Side-chain replacements in a nanobody designed against a Polyangium protein

The target was a carboxypeptidase-like regulatory domain-containing protein from Polyangium, possibly a single domain of it: MGKIRAAMVSLALVSIAPRAEAQDASLAGYVREAPSLRAVPAMTVRLLAPPGARQPEMLTLTNVQGQFRFSSLSPGSYMLEVLQGTHVVSREIVEVSGEATKDVIVRRVP

The starting binder was a nanobody, numbered sequentially along its chain: QVQLQESGGGVVGPGGSLRLACAFSGRTFSDYDFAWFRQTPGEERDFVAAILRLGGSTSYGDFVEGRFTITRDNAKNTVNLQMNFLKPEDTADYYCAAQRGDDNSNGIDYWGQGTQVTVSS

The predicted pose of the binder on its target:
């Protein structure tokens, strides 16, 4: 009764929390264009860390299947942006922990 | 040590042409996707063109309007941007960028130092 409840759990939980900042998380997904839902290759995708984080802005290009991937992320809330030139054509908050996935549907601007 | 070295920038009149080159070293060139971005002082980088390693798929920013062509030469480890019919609004610093073209990509890994293009009337 007393051994499980008392000491062990409290100390272990506190010790584990800092490891959640390890850079083991990732975010991947597809970019498709409405209305056809065709893959959008070579599209610029930007990932912005939360304010105050020391992780820099990251940019990637989608591959021939419209896939993007960001690896070695700290867990947290990120802003995922898809760009056409200077225009942000999609902007979404994405929670990243472990291996997150996010598919994005965009409508190109003239 | 990885390096992206841009060259070919300069001053040209409206309607003129320039050919930018980006030499990539320190990693296996054929494993990478490449892009050109441009930037004017105080503004964010604008996407110009990209070329993927697989299939050689290309993409262009809408402002390009068919005037620029991106190519890659795996034998010379270079990426080129042929720019035709240049306009004053094309004046900017042009940057080469590289990212891994496989599932282990972590976004754009490397940026060049930039080469200035000036289109003056």
């Amino acid at each position: 009764m007393g051994k499980i409840r008392a000491a062990m759990v409290s100390l272990a939980l506190v010790s584990i929390a800092p490891r959640a900042e390890a850079q083991d998380a990732s975010l991947a997904g597809y970019v498709r264009e409405a209305p056809s839902l065709r893959a959008v290759p070579a599209m610029t995708v930007r990932l912005l860390a939360p304010p105050g984080a020391r992780q820099p802005e990251m940019l990637t290009l989608t591959n021939v299947q419209g896939q993007f991937r960001f690896s070695s992320l700290s867990p947290g809330s990120y802003m995922l942006e898809v760009l056409q030139g200077t225009h942000v054509v999609s902007r979404e908050i994405v929670e990243v922990s472990g291996e997150a996935t996010k598919d994005v549907i965009v409508r190109r601007v003239p | 040590q990885v390096q992206l070295q841009e060259s070919g920038g300069g001053v040209v009149g409206p309607g003129g042409s320039l050919r930018l080159a980006c030499a990539f070293s320190g990693r296996t060139f054929s494993d990478y996707d490449f892009a050109w971005f441009r930037q004017t002082p105080g503004e964010e980088r604008d996407f110009v063109a990209a070329i993927l390693r697989l299939g050689g798929s290309t993409s262009y920013g809408d402002f390009v309007e068919g005037r620029f062509t991106i190519t890659r030469d795996n034998a010379k480890n270079t990426v080129n941007l042929q720019m035709n019919f240049l306009k004053p609004e094309d004046t900017a610093d042009y940057y080469c960028a590289a990212q891994r073209g496989d599932d282990n990509s972590n976004g754009i890994d490397y940026w060049g130092q930039g080469t200035q293009v000036t289109v003056s009337s």

All structures and outcomes described here were predicted by computation, not measured by experiment.

The first trial made T28->S/S59->Y, in CDR1 and CDR2, on a starting binder with no reliable pose from which to read contacts. Once these replacements were adopted, the binder was predicted to bind more tightly, and it became the running best. S28 made no lasting contact, whereas Y59 lay against target P41 and A42. The ring plausibly covered this small nonpolar patch, although the trial did not separate the replacements.

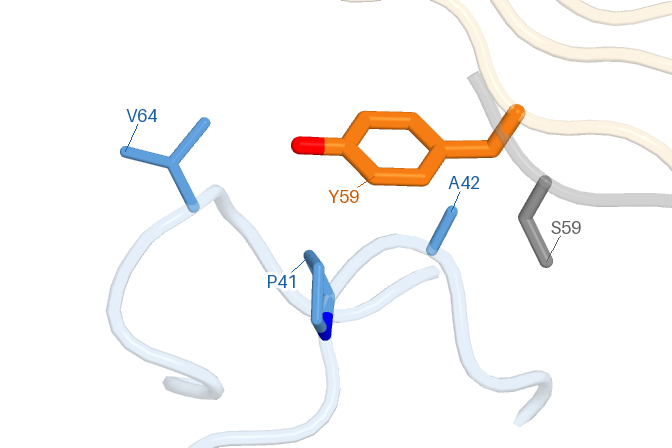
S59->Y near target P41, A42 and V64, with the old side chain gray, the new one orange and target residues blue. Throughout, dashed lines are the polar contacts of just the one model drawn; the discussion ignores those that don't recur across predictions.

The second trial made Y59->V/G107->H. Y59 had rested on target P41 and A42, and G107 in CDR3 had grazed target L59, T60 and R69. The change greatly decreased predicted affinity. No reliable pose remained, and either the lost ring or the bulk added at 107 could have been responsible.

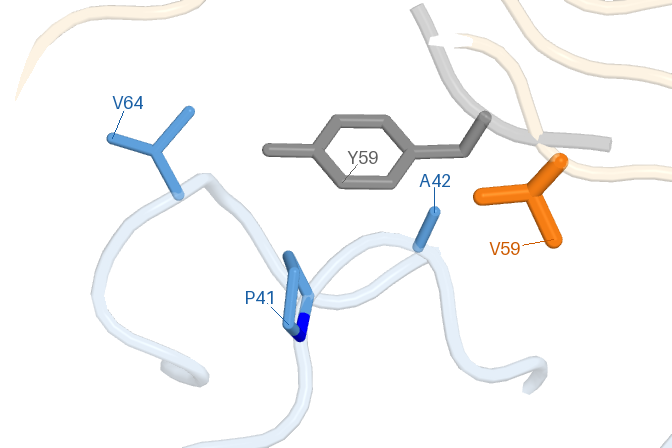
Y59->V near target P41, A42 and V64.

Next came Q99->D in CDR3, where glutamine had hydrogen-bonded to target T60 and the backbone of target L61, also packing against L61. This made the modelled binder bind far worse. It had no dependable pose, probably because the shorter, charged aspartate could not reproduce those bonds.

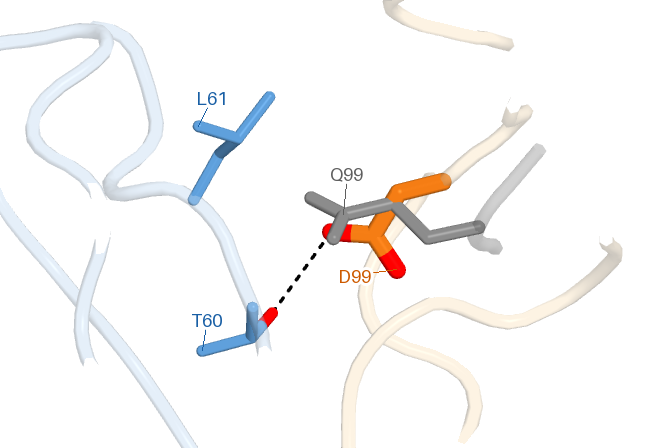
Q99->D near target T60 and L61.

D102->P replaced a CDR3 residue with no persistent target contact. In this variant, predicted recognition was poorer than in the running best. The P102 backbone gained a hydrogen bond to target N63, but binder N106 lost its bond to the backbone of target S71. Proline restricts backbone geometry and may have reshaped the loop.

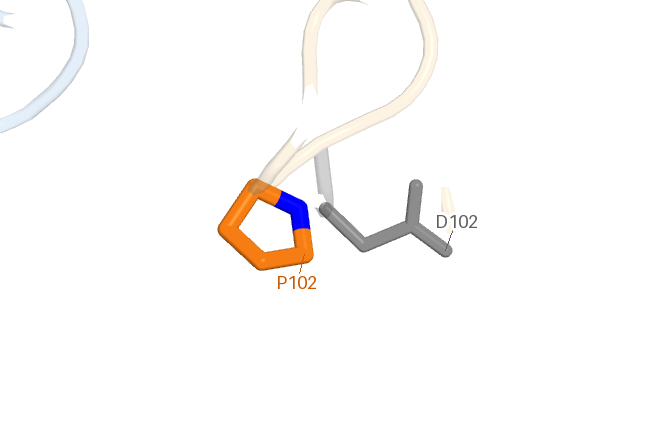
D102->P, with no target residue close enough to be drawn.

L54->M altered a CDR2 residue that had no steady hold on the target. With methionine in place, the binder was predicted to bind about as before, and L54 was kept. M54 likewise found no partner, which probably explained the indifference.

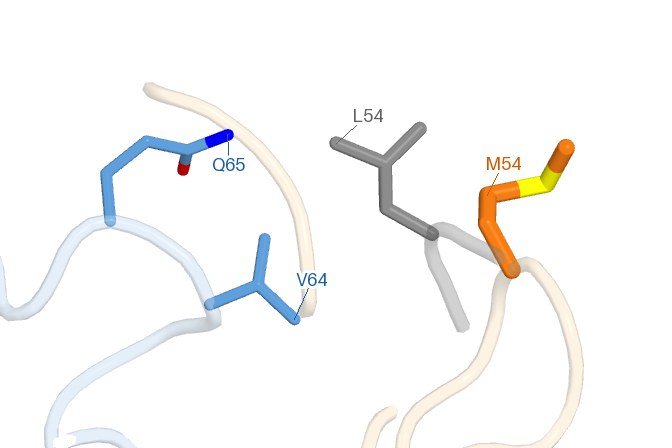
L54->M near target V64 and Q65.

D102->P/N104->S changed CDR3 residues that both lacked lasting target contacts. The pair sharply decreased computed affinity. The pose became uncertain, and direct contacts offered no explanation. The loss exceeded that with proline alone, suggesting that N104 helped shape the loop, at least when P102 was present.

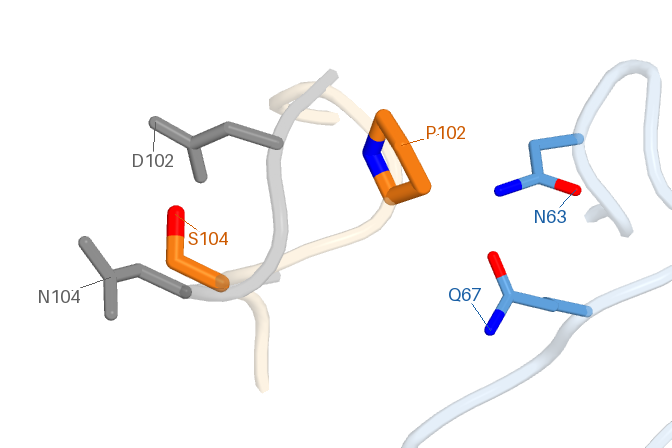
D102->P/N104->S near target N63 and Q67.

L52->V shortened a CDR2 side chain that had packed against target N63. It made the binder bind much worse in the prediction. No trustworthy pose was obtained, and the shorter, beta-branched valine may have been unable to reach the target.

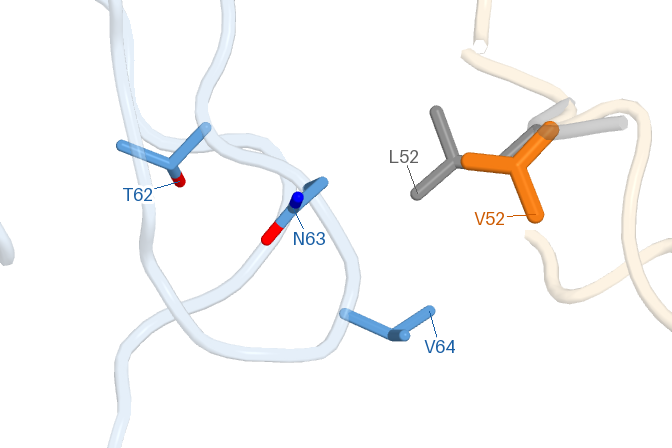
L52->V laid onto the earlier design's pose, near target T62, N63 and V64.

L54->S returned to the CDR2 leucine that lacked a stable contact. Predicted recognition was about equal to that of the running best, which was retained. Serine also stayed free of the target. Tolerance of both methionine and serine suggested that this position contributed little.

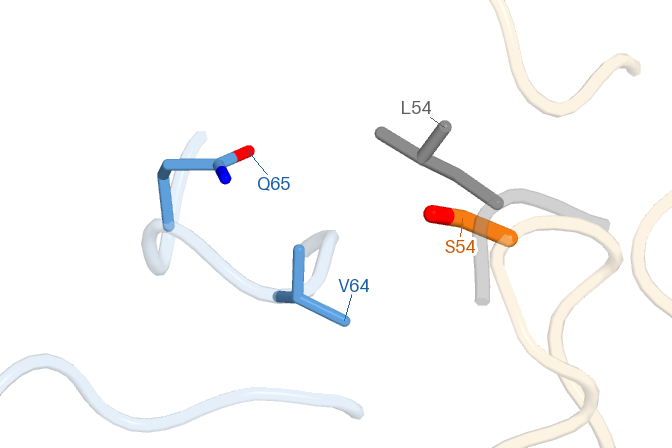
L54->S near target V64 and Q65.

L52->Y put an aromatic residue in place of the leucine lying against target N63. Once it was adopted, the binder was predicted to bind far more tightly, and this variant became the running best. Y52 hydrogen-bonded to the backbone of target A42 and T62 and packed against A42, N63 and V64. In the binder framework, F37 gained contact with target L61, and D46 with target G85. Tyrosine probably suited the site because its ring covered the surface while its hydroxyl reached exposed backbone groups.

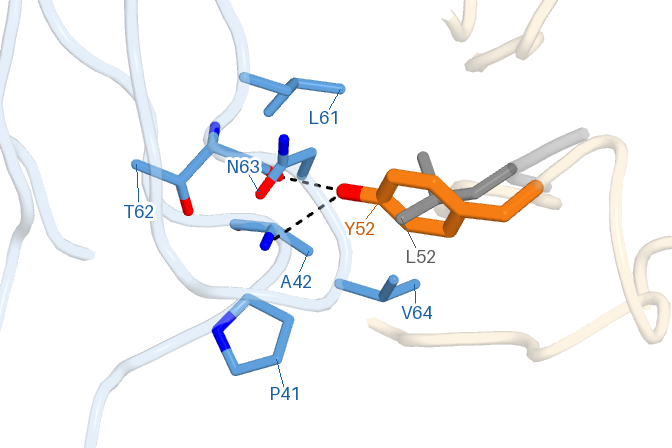
L52->Y near target A42, T62, N63 and V64.

Y52->M exchanged that tyrosine, with its backbone bonds and packing around target A42 and T62 to V64, for a flexible nonpolar residue. The change greatly decreased predicted affinity. M52 touched only target A42 and made neither hydrogen bond, suggesting that hydrophobic length alone was insufficient.

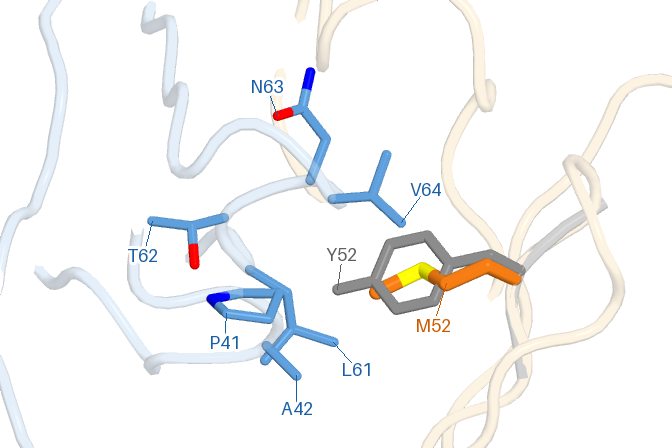
Y52->M near target A42, T62, N63 and V64.

Y59->S restored the original serine where the ring had covered target P41 and A42. This made the binder bind far worse in the model. S59 only brushed those residues, binder F37 lost its packing on target L59, and binder N106 lost a hydrogen bond to target S71. The reversion isolated Y59 as important and suggested that it steadied the wider interface.

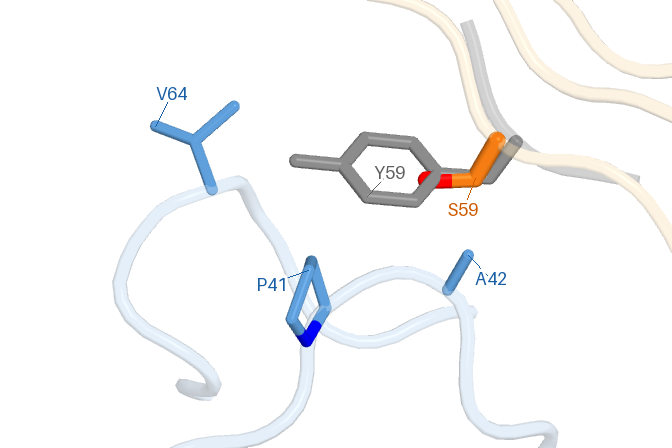
Y59->S near target P41, A42 and V64.

S105->Q lengthened a CDR3 residue that had lightly touched target R69. Computed recognition was roughly equal to that of the running best, so S105 stayed. Q105 hydrogen-bonded to target T60 and binder Y52 gained packing on target T62, but binder N106 lost a bond to target S71. The gains and the loss may have cancelled.

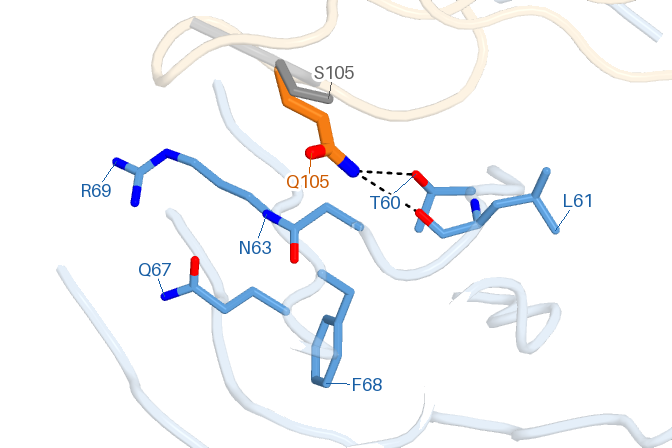
S105->Q near target T60 and R69.

A35->V/Y52->E combined replacements in CDR1 and CDR2. A35 had scarcely reached target L61, while Y52 had bonded to the backbone of target A42 and T62 and packed on A42, N63 and V64. With both in place, the binder was predicted to bind far more loosely. V35 packed against target L61, but E52 merely skimmed N63 and V64. Binder F37 and Q99 lost contacts with target L61, as did binder I108 with target T60. Loss of the tyrosine was a likely cause, though crowding by valine could not be excluded.

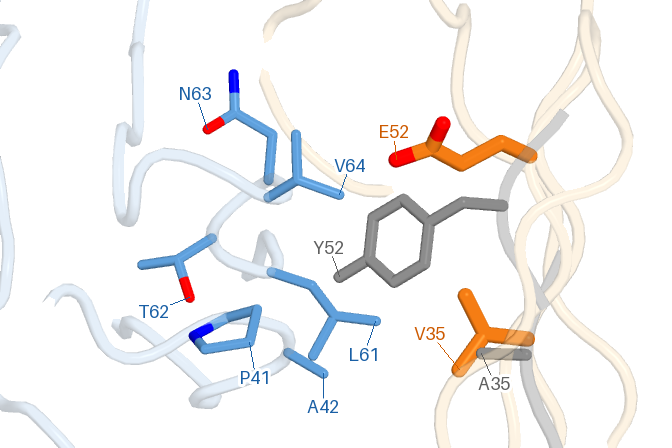
A35->V/Y52->E near target A42, L61, N63 and V64.

G107->N added a side chain where glycine had made a backbone-to-backbone hydrogen bond with target R69. The change decreased predicted affinity. N107 packed on target F70 instead. Binder N106 gave up its packing and backbone bond at target S71 and bonded to target T60 through its own backbone, while binder Y52 gained contact with target T62. Glycine probably allowed a close approach that a larger residue disturbed.

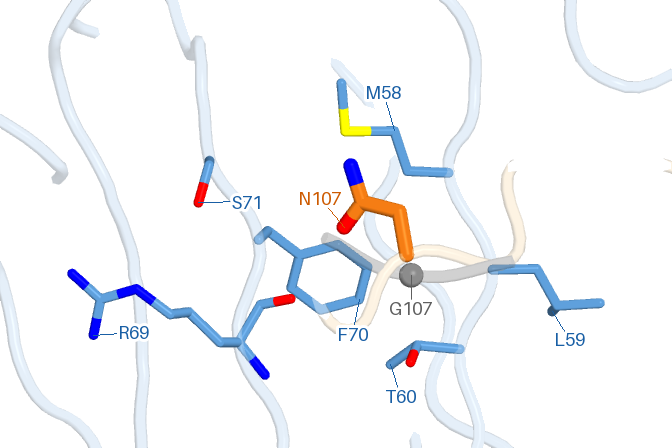
G107->N near target T60, R69, F70 and S71.

Y52->M/Q99->D replaced both the tyrosine bonded to the backbone of target A42 and T62 and the glutamine bonded to target T60 and L61. Together they made the modelled binder bind much worse. The pose shifted, leaving M52 against target P41, A42 and V64, and D99 in faint contact with T60. Binder E44 approached the like-charged target E57, binder D46 left target G85, and binder N106 lost its bonds to target S71. Each replacement had been harmful alone, so both probably contributed.

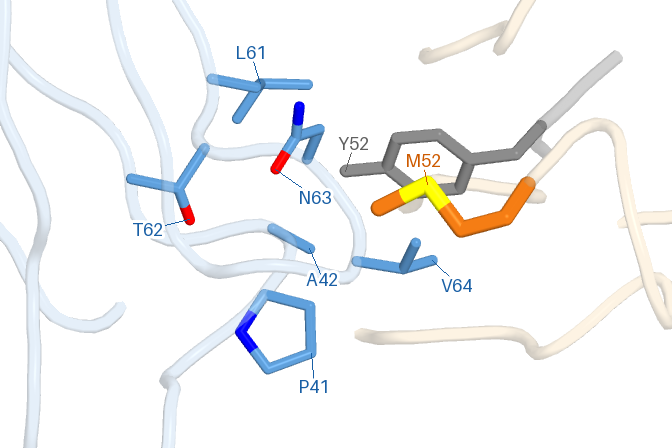
Y52->M near target P41, A42 and V64.

I108->H changed a CDR3 residue that had paired its backbone with that of target L59 and packed against L59 and T60. Predicted recognition was far poorer than in the running best. H108 only grazed target S71, and binder D109 now lay against T60. Binder Q99 lost its bond to the backbone of target L61, and binder N106 its bonds to S71. The more polar histidine apparently could not seat the loop along the target strand.

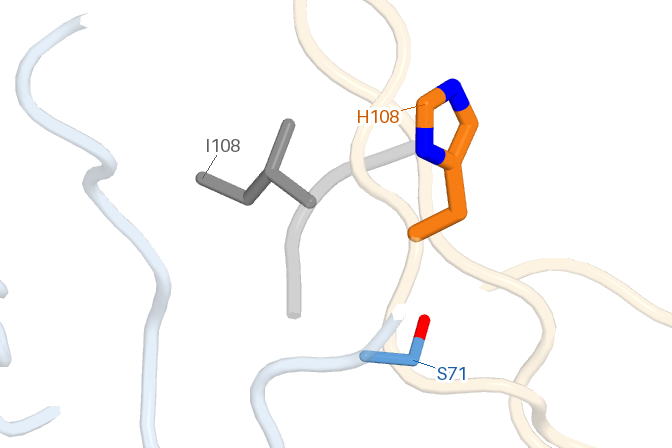
I108->H near target S71, with the old binder laid onto the new pose.

The best design overall carried T28->S/L52->Y/S59->Y and was predicted to bind far better than the start, with a confidently modelled interface: QVQLQESGGGVVGPGGSLRLACAFSGRSFSDYDFAWFRQTPGEERDFVAAIYRLGGSTYYGDFVEGRFTITRDNAKNTVNLQMNFLKPEDTADYYCAAQRGDDNSNGIDYWGQGTQVTVSS

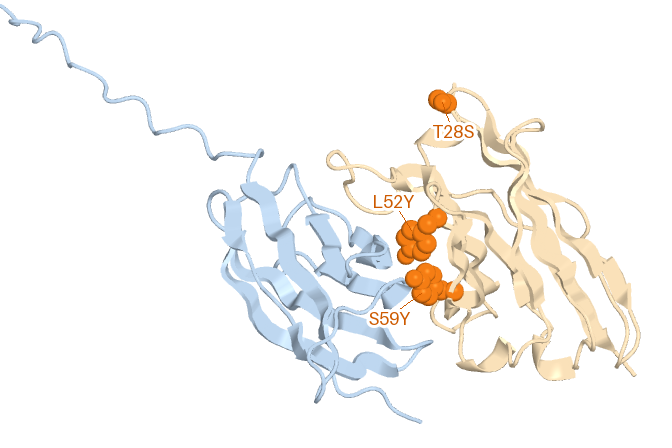
The final complex, with the target pale blue, the binder pale orange and side chains differing from the start as orange spheres.

The predictions favored tyrosine at both binder positions 52 and 59, the first to combine packing with bonds to the backbone of target A42 and T62, the second to cover target P41 and A42. In CDR3 they favored a long neutral amide at 99 for target T60 and L61, glycine at 107 against target R69, and a branched hydrophobic residue at 108 along target L59 and T60, with N106 bonded to target S71.

The binder framework also contributed, although it was never varied. F37, F47 and W111 together covered target A42, L59 and L61, E44 formed a salt bridge with target R46, D46 lay against target G85 and T86, and D62 hydrogen-bonded to target Q84.

Binder positions 54 and 105 tolerated the replacements tried. The predictions disfavored nonaromatic residues at 52 and 59, aspartate at 99, proline at 102, added bulk at 107 and histidine at 108, even where a replacement made a new contact of its own.